Engineer: The target is small ribosomal subunit protein bS6, from Bacillota.

Target sequence: MKKYEVMMIVNASLDEAQVDALEKRLFASVTDNNGTIDKIDDWGVRDFAYEIDHMKKGHYIVVNLTANNEGIEEFQRLCRINNSVIRIMVVKTESEK

Starting nanobody: EVQLQASGGGLVQAGGSLRLSCAASGRTRGIKQMAWFRQAPGKEREFVTAIYLVLDTTSYTDSVKGRFTISRDNAKNTVYLEMNSLKPEDTAVYYCATAFILDKAGAGEESAYDYWGQGTQVTVSS

A model of the two together, with the target as the first chain:
Amino acid sequence: MKKYEVMMIVNASLDEAQVDALEKRLFASVTDNNGTIDKIDDWGVRDFAYEIDHMKKGHYIVVNLTANNEGIEEFQRLCRINNSVIRIMVVKTESEK
Amino acid sequence: EVQLQASGGGLVQAGGSLRLSCAASGRTRGIKQMAWFRQAPGKEREFVTAIYLVLDTTSYTDSVKGRFTISRDNAKNTVYLEMNSLKPEDTAVYYCATAFILDKAGAGEESAYDYWGQGTQVTVSS
Repeated sequence: MKKYEVMMIVNASLDEAQVDALEKRLFASVTDNNGTIDKIDDWGVRDFAYEIDHMKKGHYIVVNLTANNEGIEEFQRLCRINNSVIRIMVVKTESEK
Repeated sequence: EVQLQASGGGLVQAGGSLRLSCAASGRTRGIKQMAWFRQAPGKEREFVTAIYLVLDTTSYTDSVKGRFTISRDNAKNTVYLEMNSLKPEDTAVYYCATAFILDKAGAGEESAYDYWGQGTQVTVSS
């Protein structure tokens, strides 16, 4: 199991219930592979420095999670195919020595 | 701003049960974590249980595992504490608290929580 920090940028037009449903779908891939969601820090809607796909803003969520290779790969795959996920950035935060 | 109203406390005999409620109002959008703490007379306030709202996972202090259950309604504005097999040492003022950051490792720290309810008294007679 390795620790990751993920910054997710999701569609700014999603309401609270839609964000919750999206989070449940995406994070289930981690927990179904025996991982955990350790921290969620929701930064809210923020402006982009430039337009992305005709959008000027996104909803930024920073997540710390623990996952094996299968869990993080499935999480990334689900994010790539989801129309509401604009971008993710994944960084390992420990266990790389 | 969030206002929390804890209720459901009372006097009960040992072995009895109570259900506490914590209703949140105001700007409740974005609450990620809700918890119950308690403070017995002459003691420091201590962590009892938390619910982590995205997946509704939970954690409990050891002394209440198997006896207490935290849950919430689907509206995410109310959390409950079902207390069974109550013991005199469970006597305390019970406080609910909310946080906008989900942080499981820090869930037992009072500083992890942004808003607090006024508390509700639970008294368990022997």

Every structure and every binding effect discussed here comes out of a computation; none has been measured at the bench. Before I put D103N on the order sheet, tell me: is it predicted to hurt binding to the target?

Analyst: No, it's essentially neutral in the predictions, so the template stays as it is. Numbering simply runs along each chain, not by an antibody scheme. D103 sits in CDR3, where it packs on the target's K39, and N103 packs there too. The swap removes a negative charge facing a lysine, yet little changes, which suggests that this charge adds little.

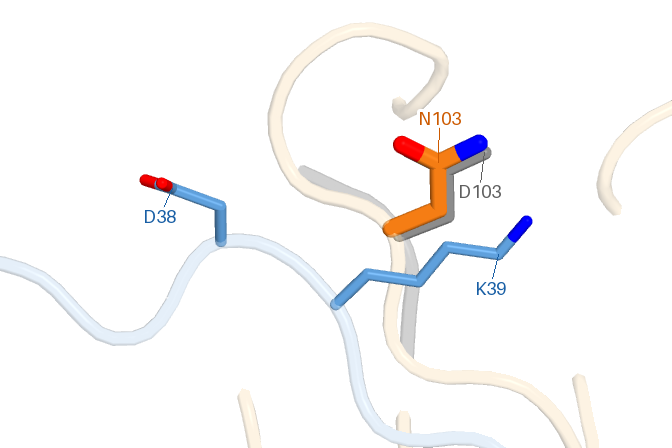
Close-up of D103N near D38 and K39 of the target, with the old side chain in gray, the new one in orange and the target's residues in blue. In every panel, a dashed line is a polar contact in that particular model; some don't hold up in repeat predictions, and the text doesn't count them.

Engineer: Does K104M make this binder a weaker binder of the target, as far as the model can tell?

Analyst: No, predicted binding is about unchanged, and the template stands. K104, also in CDR3, pairs backbone to backbone with the target's D38, and M104 keeps that pairing. Since the hydrogen bond doesn't run through the side chain, it makes sense that trading a charged chain for a greasy one matters little.

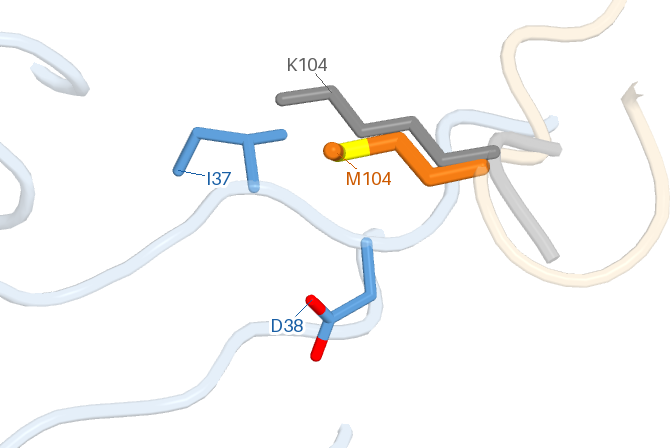
Close-up of K104M, with I37 and D38 of the target.

Engineer: Could L102N cost the binder some of its predicted grip on the target?

Analyst: Yes, the modelled grip loosens, and the substitution is dropped. In the template, the CDR3 residue L102 packs on the target's K39 and I40 and shares a backbone-to-backbone hydrogen bond with I40. For N102 the model gives no placement worth trusting, so its contacts can't be read. A likely reason is that a polar side chain is a poor partner for greasy I40.

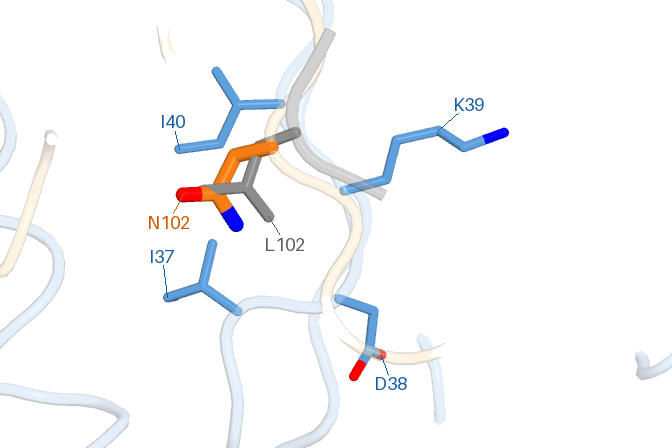
Close-up of L102N, with I37, D38, K39 and I40 of the target.

Engineer: If we swap in the G30R variant, does the model expect the binder to hold onto the target any differently?

Analyst: Yes, it is predicted to hold on better, and G30R is carried forward into the template. G30, in CDR1, offers only a backbone hydrogen bond to the target's E16. R30 gives that up and forms a salt bridge with the target's D42. In CDR2, L55 now packs on the target's I37 and D56 forms a salt bridge with its K24, while L102 loses its packing on K39. The likeliest gain is the new pairing of opposite charges.

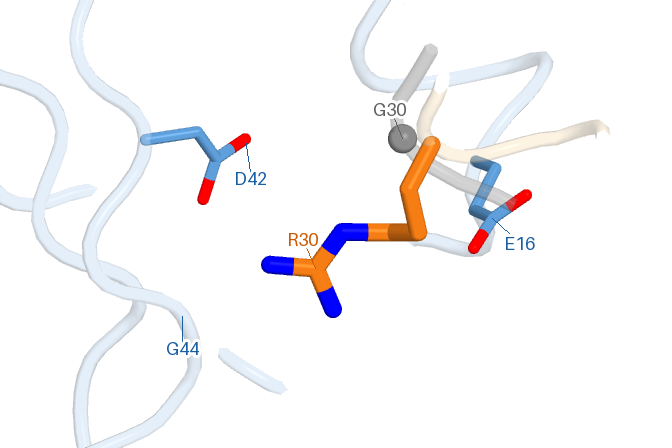
Close-up of G30R, with E16, D42 and G44 of the target.

Engineer: With R30 in the template, how would K32Y change the binder's predicted engagement with the target?

Analyst: It weakens it by a large margin, so K32 stays. This CDR1 lysine forms salt bridges with two acids on the target's helix, D20 and E23. The substitution gives up that positive charge, which may be part of the loss. The variant has no dependable modelled pose, though, so the contacts can't settle why.

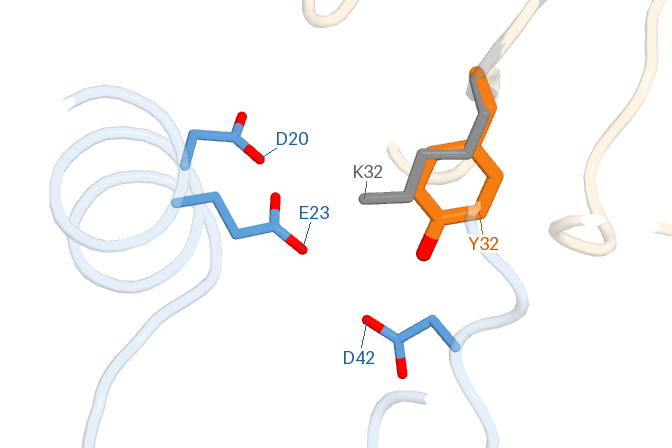
Close-up of K32Y, laid onto the earlier design's pose, with D20, E23 and D42 of the target.

Engineer: What happens to predicted binding in the D103F variant?

Analyst: It likely goes down, and steeply, so the template keeps D103. The aspartate packs on the target's K39, and the model can't settle on where F103 would go. One plausible reason is polarity: N103 keeps a polar group beside that lysine, while phenylalanine has none.

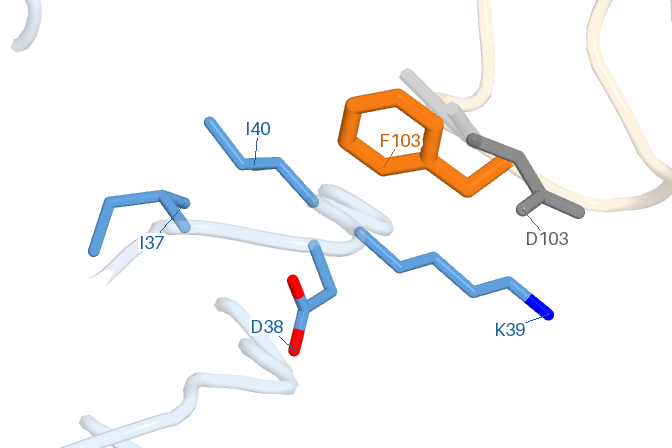
Close-up of D103F, laid onto the earlier design's pose, with I37, D38, K39 and I40 of the target.

Engineer: Before I put L102I on the order sheet, tell me: is it expected to hurt binding?

Analyst: Yes, predicted binding suffers, and L102 stays. In the current template it packs on the target's I40 and keeps the backbone-to-backbone hydrogen bond there. I102 comes without a trustworthy pose. Isoleucine is as greasy as leucine and much the same size, so greasiness alone doesn't seem to be enough; the shape of the side chain probably counts too.

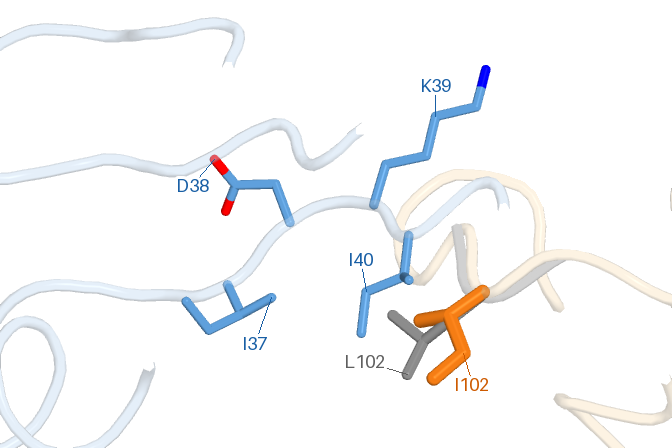
Close-up of L102I, with I37, D38, K39 and I40 of the target.

Engineer: Does D103Y make this a weaker binder in the predictions?

Analyst: No, it ranks about level with the template, which is kept. Y103 packs on the target's K39, just as D103 does. Tyrosine is as bulky as the phenylalanine that fares so badly here, but it carries a hydroxyl. That fits the idea that this spot accepts size as long as some polarity comes with it.

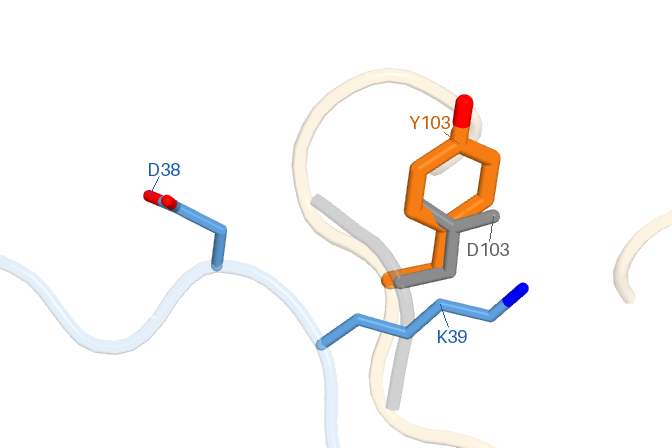
Close-up of D103Y, with D38 and K39 of the target.

Engineer: Could L102N cost the binder some of its modelled grip now that R30 is in place?

Analyst: Yes, the predicted grip loosens badly, more than it does in the starting design, and L102 stays. The leucine's packing on the target's I40 and its backbone bond there have no readable replacement, because N102 again lacks a reliable pose. The same inference holds: a polar side chain suits greasy I40 poorly.

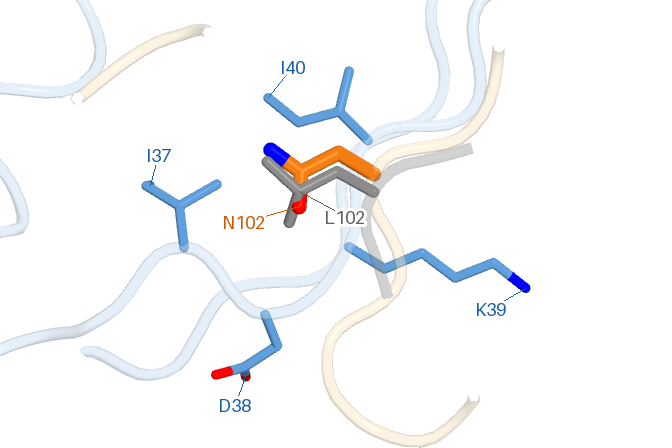
Close-up of L102N in the R30 template, with I37, D38, K39 and I40 of the target.

Engineer: If we swap in the V54Q variant, is the binder predicted to hold on any differently?

Analyst: Yes, it loses some hold in the model, and V54 stays. V54, in CDR2, packs on the target's F27. Q54 drops that contact, yet it hydrogen-bonds to the backbone of D20 and to E23, and packs on D20 and I40. So the variant has more listed contacts and still ranks lower. Perhaps the polar bonds don't repay the greasy contact with F27.

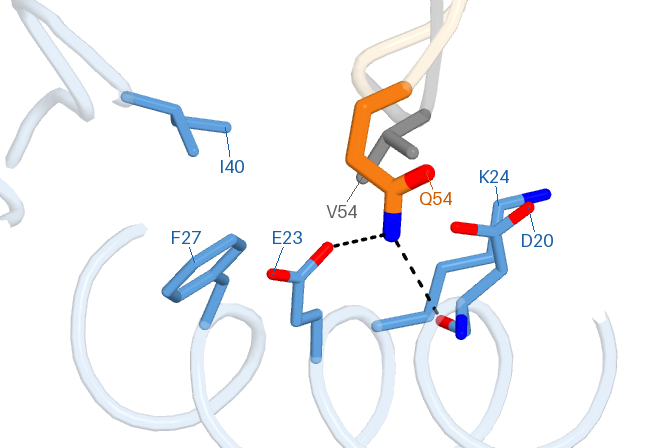
Close-up of V54Q, with D20, E23, K24, F27 and I40 of the target.

Engineer: How would V54N, the shorter polar option, change the predicted engagement?

Analyst: It weakens it, and the template is unchanged. N54 makes a hydrogen bond to the target's E23 but no longer packs on F27. As with glutamine, a polar contact takes the place of a greasy one and the ranking falls, which supports the same reading.

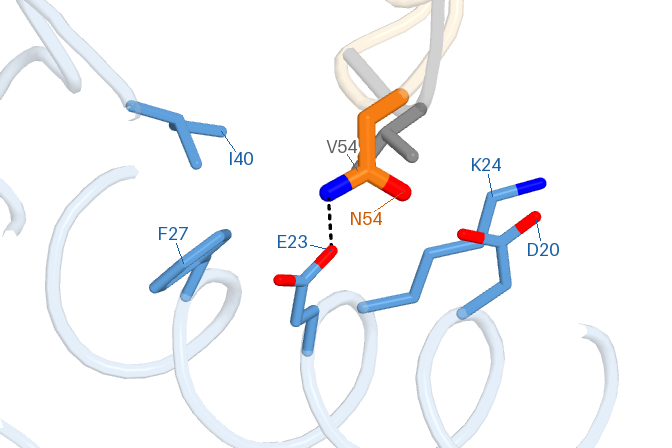
Close-up of V54N, with D20, E23, K24, F27 and I40 of the target.

Engineer: What happens to predicted binding in the F100I variant?

Analyst: It likely stays put, and the template keeps F100. This CDR3 residue only grazes the target's I40, and I100 does no more. Around it the model shuffles CDR2: V54 packs on the target's K24, and L55 moves from I37 to F27 and T31, while D56 loses its salt bridge with K24. A side chain at the edge of the contact probably has little to win or lose.

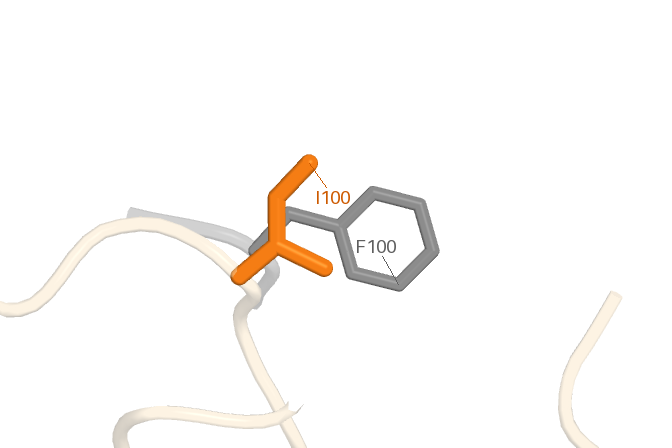
Close-up of F100I, with no target residue close enough to be drawn.

Engineer: Before I put R29S on the order sheet, tell me: does the model say it hurts binding?

Analyst: No, it's essentially neutral, and R29 remains in the template. This CDR1 arginine packs on the target's E16 and forms a salt bridge with it. S29 still packs there and swaps the salt bridge for a hydrogen bond. Losing a full charge at so little cost suggests that the E16 salt bridge carries little weight.

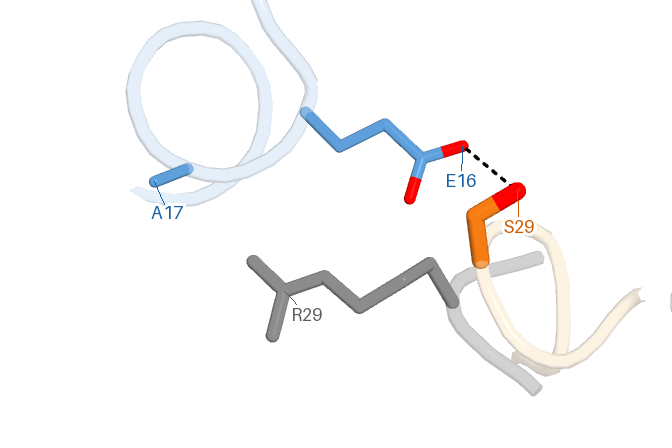
Close-up of R29S, with E16 and A17 of the target.

Engineer: Does V54R make this binder a weaker one, by prediction?

Analyst: Yes, much weaker, so V54 stays. The valine's packing on the target's F27 is gone, and R54 has no pose that can be relied on. An arginine might be expected to seek out E23, but it is also long and charged where a small greasy side chain does well, and that is the likelier problem.

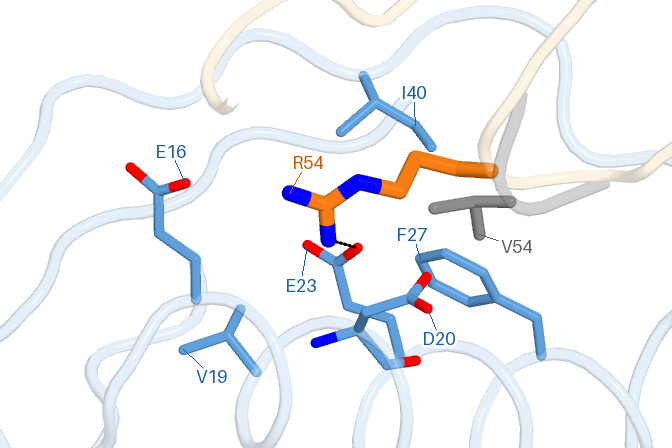
Close-up of V54R, with E16, V19, D20, E23, F27 and I40 of the target.

Engineer: Could K104V cost the binder some of its predicted grip?

Analyst: No, the modelled grip tightens, and K104V joins G30R in the template. The backbone-to-backbone pairing with the target's D38 survives, and V104 now packs on D38 as well. V54 also picks up packing on K24. K104M removes the same charge without a gain, so the benefit more likely comes from valine's compact shape than from losing the lysine's charge.

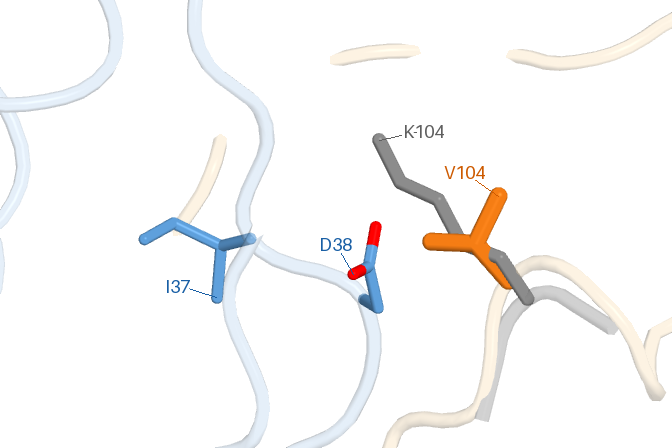
Close-up of K104V, with I37 and D38 of the target.

Engineer: If we swap K32Y into this newer template, is the binder predicted to hold on any differently?

Analyst: Yes, it holds on better this time, and K32Y is carried forward beside G30R and K104V. K32 has a salt bridge with the target's D20. Y32 instead hydrogen-bonds to E23 and D42 and packs on E23, I40 and D42. R30 now forms salt bridges with D20 and E23, and V54 packs on F27 again, though no longer on K24. R29 lets go of E16. Tyrosine can offer both a ring and a hydroxyl, while R30 may take over the lysine's charge role. The only sequence difference from the earlier, failed attempt is V104, and the contacts don't show how it would reverse the result, so this one deserves caution.

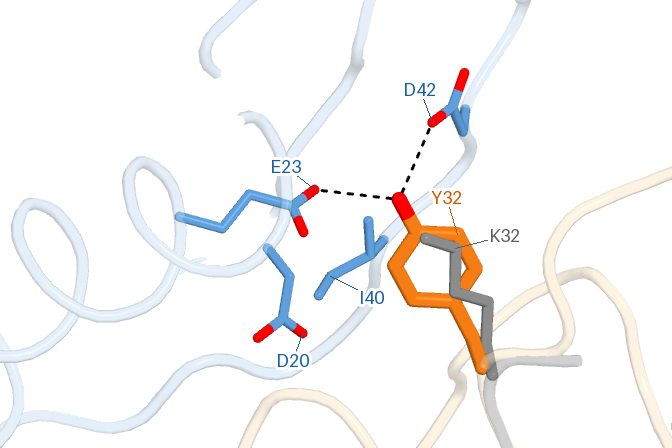
Close-up of K32Y in the newer template, with D20, E23, I40 and D42 of the target.

Engineer: How would L102D change the predicted engagement?

Analyst: It weakens it severely, and L102 stays. The leucine packs on the target's I40 and bonds to it backbone to backbone, while D102 has no credible modelled position. Setting a negative charge against a greasy isoleucine is a likely reason.

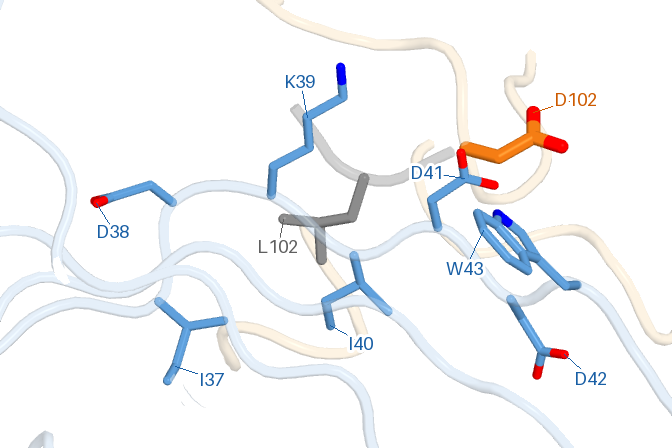
Close-up of L102D, laid onto the earlier design's pose, with I37 to W43 of the target.

Engineer: What happens to predicted binding with D103N in this template?

Analyst: It likely stays put, as it does in the starting design, and D103 is retained. The aspartate packs on the target's K39; N103 comes only lightly near D38 and K39. Once more, the negative charge here seems dispensable.

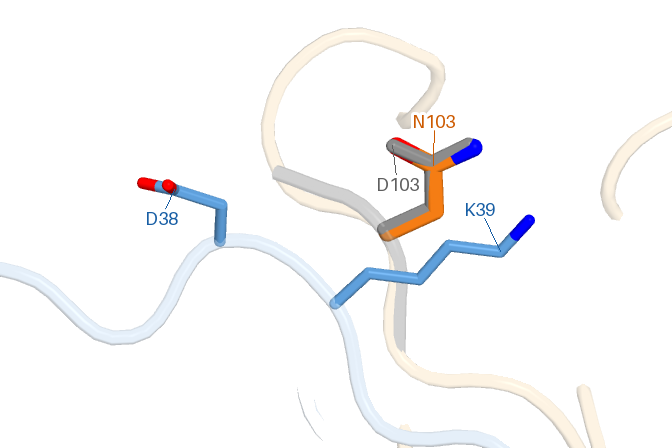
Close-up of D103N in the newer template, with D38 and K39 of the target.

Engineer: Before I put L102F on the order sheet, tell me: is it predicted to hurt binding?

Analyst: Yes, binding suffers heavily in the prediction, and L102 stays. On paper F102 looks well placed: it keeps the backbone-to-backbone bond with the target's I40 and packs on I37, D38, K39 and I40, and V104 packs on D38. The contacts don't explain the drop.

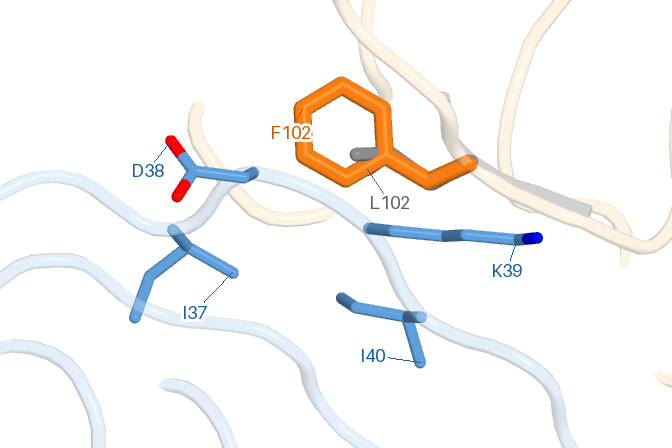
Close-up of L102F, with I37, D38, K39 and I40 of the target.

Engineer: Which design does that leave on top?

Analyst: The template with G30R + K32Y + K104V, predicted to bind far better than the starting nanobody.

Final design: EVQLQASGGGLVQAGGSLRLSCAASGRTRRIYQMAWFRQAPGKEREFVTAIYLVLDTTSYTDSVKGRFTISRDNAKNTVYLEMNSLKPEDTAVYYCATAFILDVAGAGEESAYDYWGQGTQVTVSS

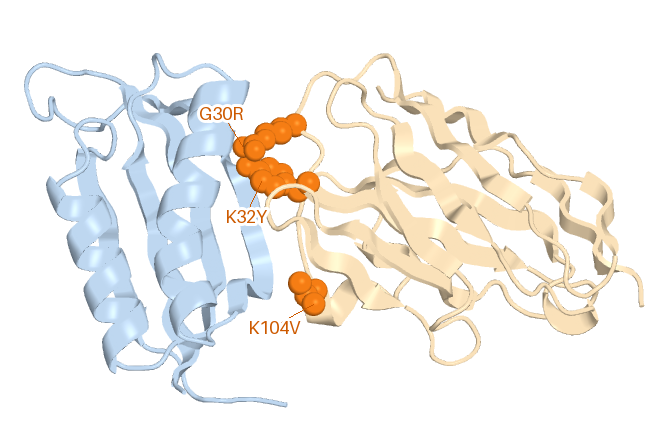
The whole final complex, with the target in pale blue, the binder in pale orange and the side chains that differ from the start as orange spheres.

Engineer: So what does this target want from a binder?

Analyst: The predictions favor matching two surfaces: an acidic helix with E16, D20 and E23, and a neighboring strand from I37 to D42.

Facing the acids, CDR1 does best with an arginine at position 30, the one change there that helps on its own. Position 32 is less certain: tyrosine is favored only once V104 is present, and fares far worse without it. Position 29 looks flexible, since arginine and serine rank alike.

Along the strand, position 102 should stay leucine. Asparagine, aspartate, isoleucine and phenylalanine all lose there, so neither greasiness nor added contact is enough. At 104, where the backbone pairs with D38, a compact valine is favored and methionine merely matches lysine. Position 103, beside K39, accepts aspartate, asparagine or tyrosine; avoid phenylalanine.

In CDR2, keep position 54 small and greasy against F27 and I40. Polar asparagine and glutamine lose ground despite new hydrogen bonds, and arginine loses much more. Position 100 barely matters. One untested concern remains: the binder's R72 sits near the target's K24, where like charges should repel.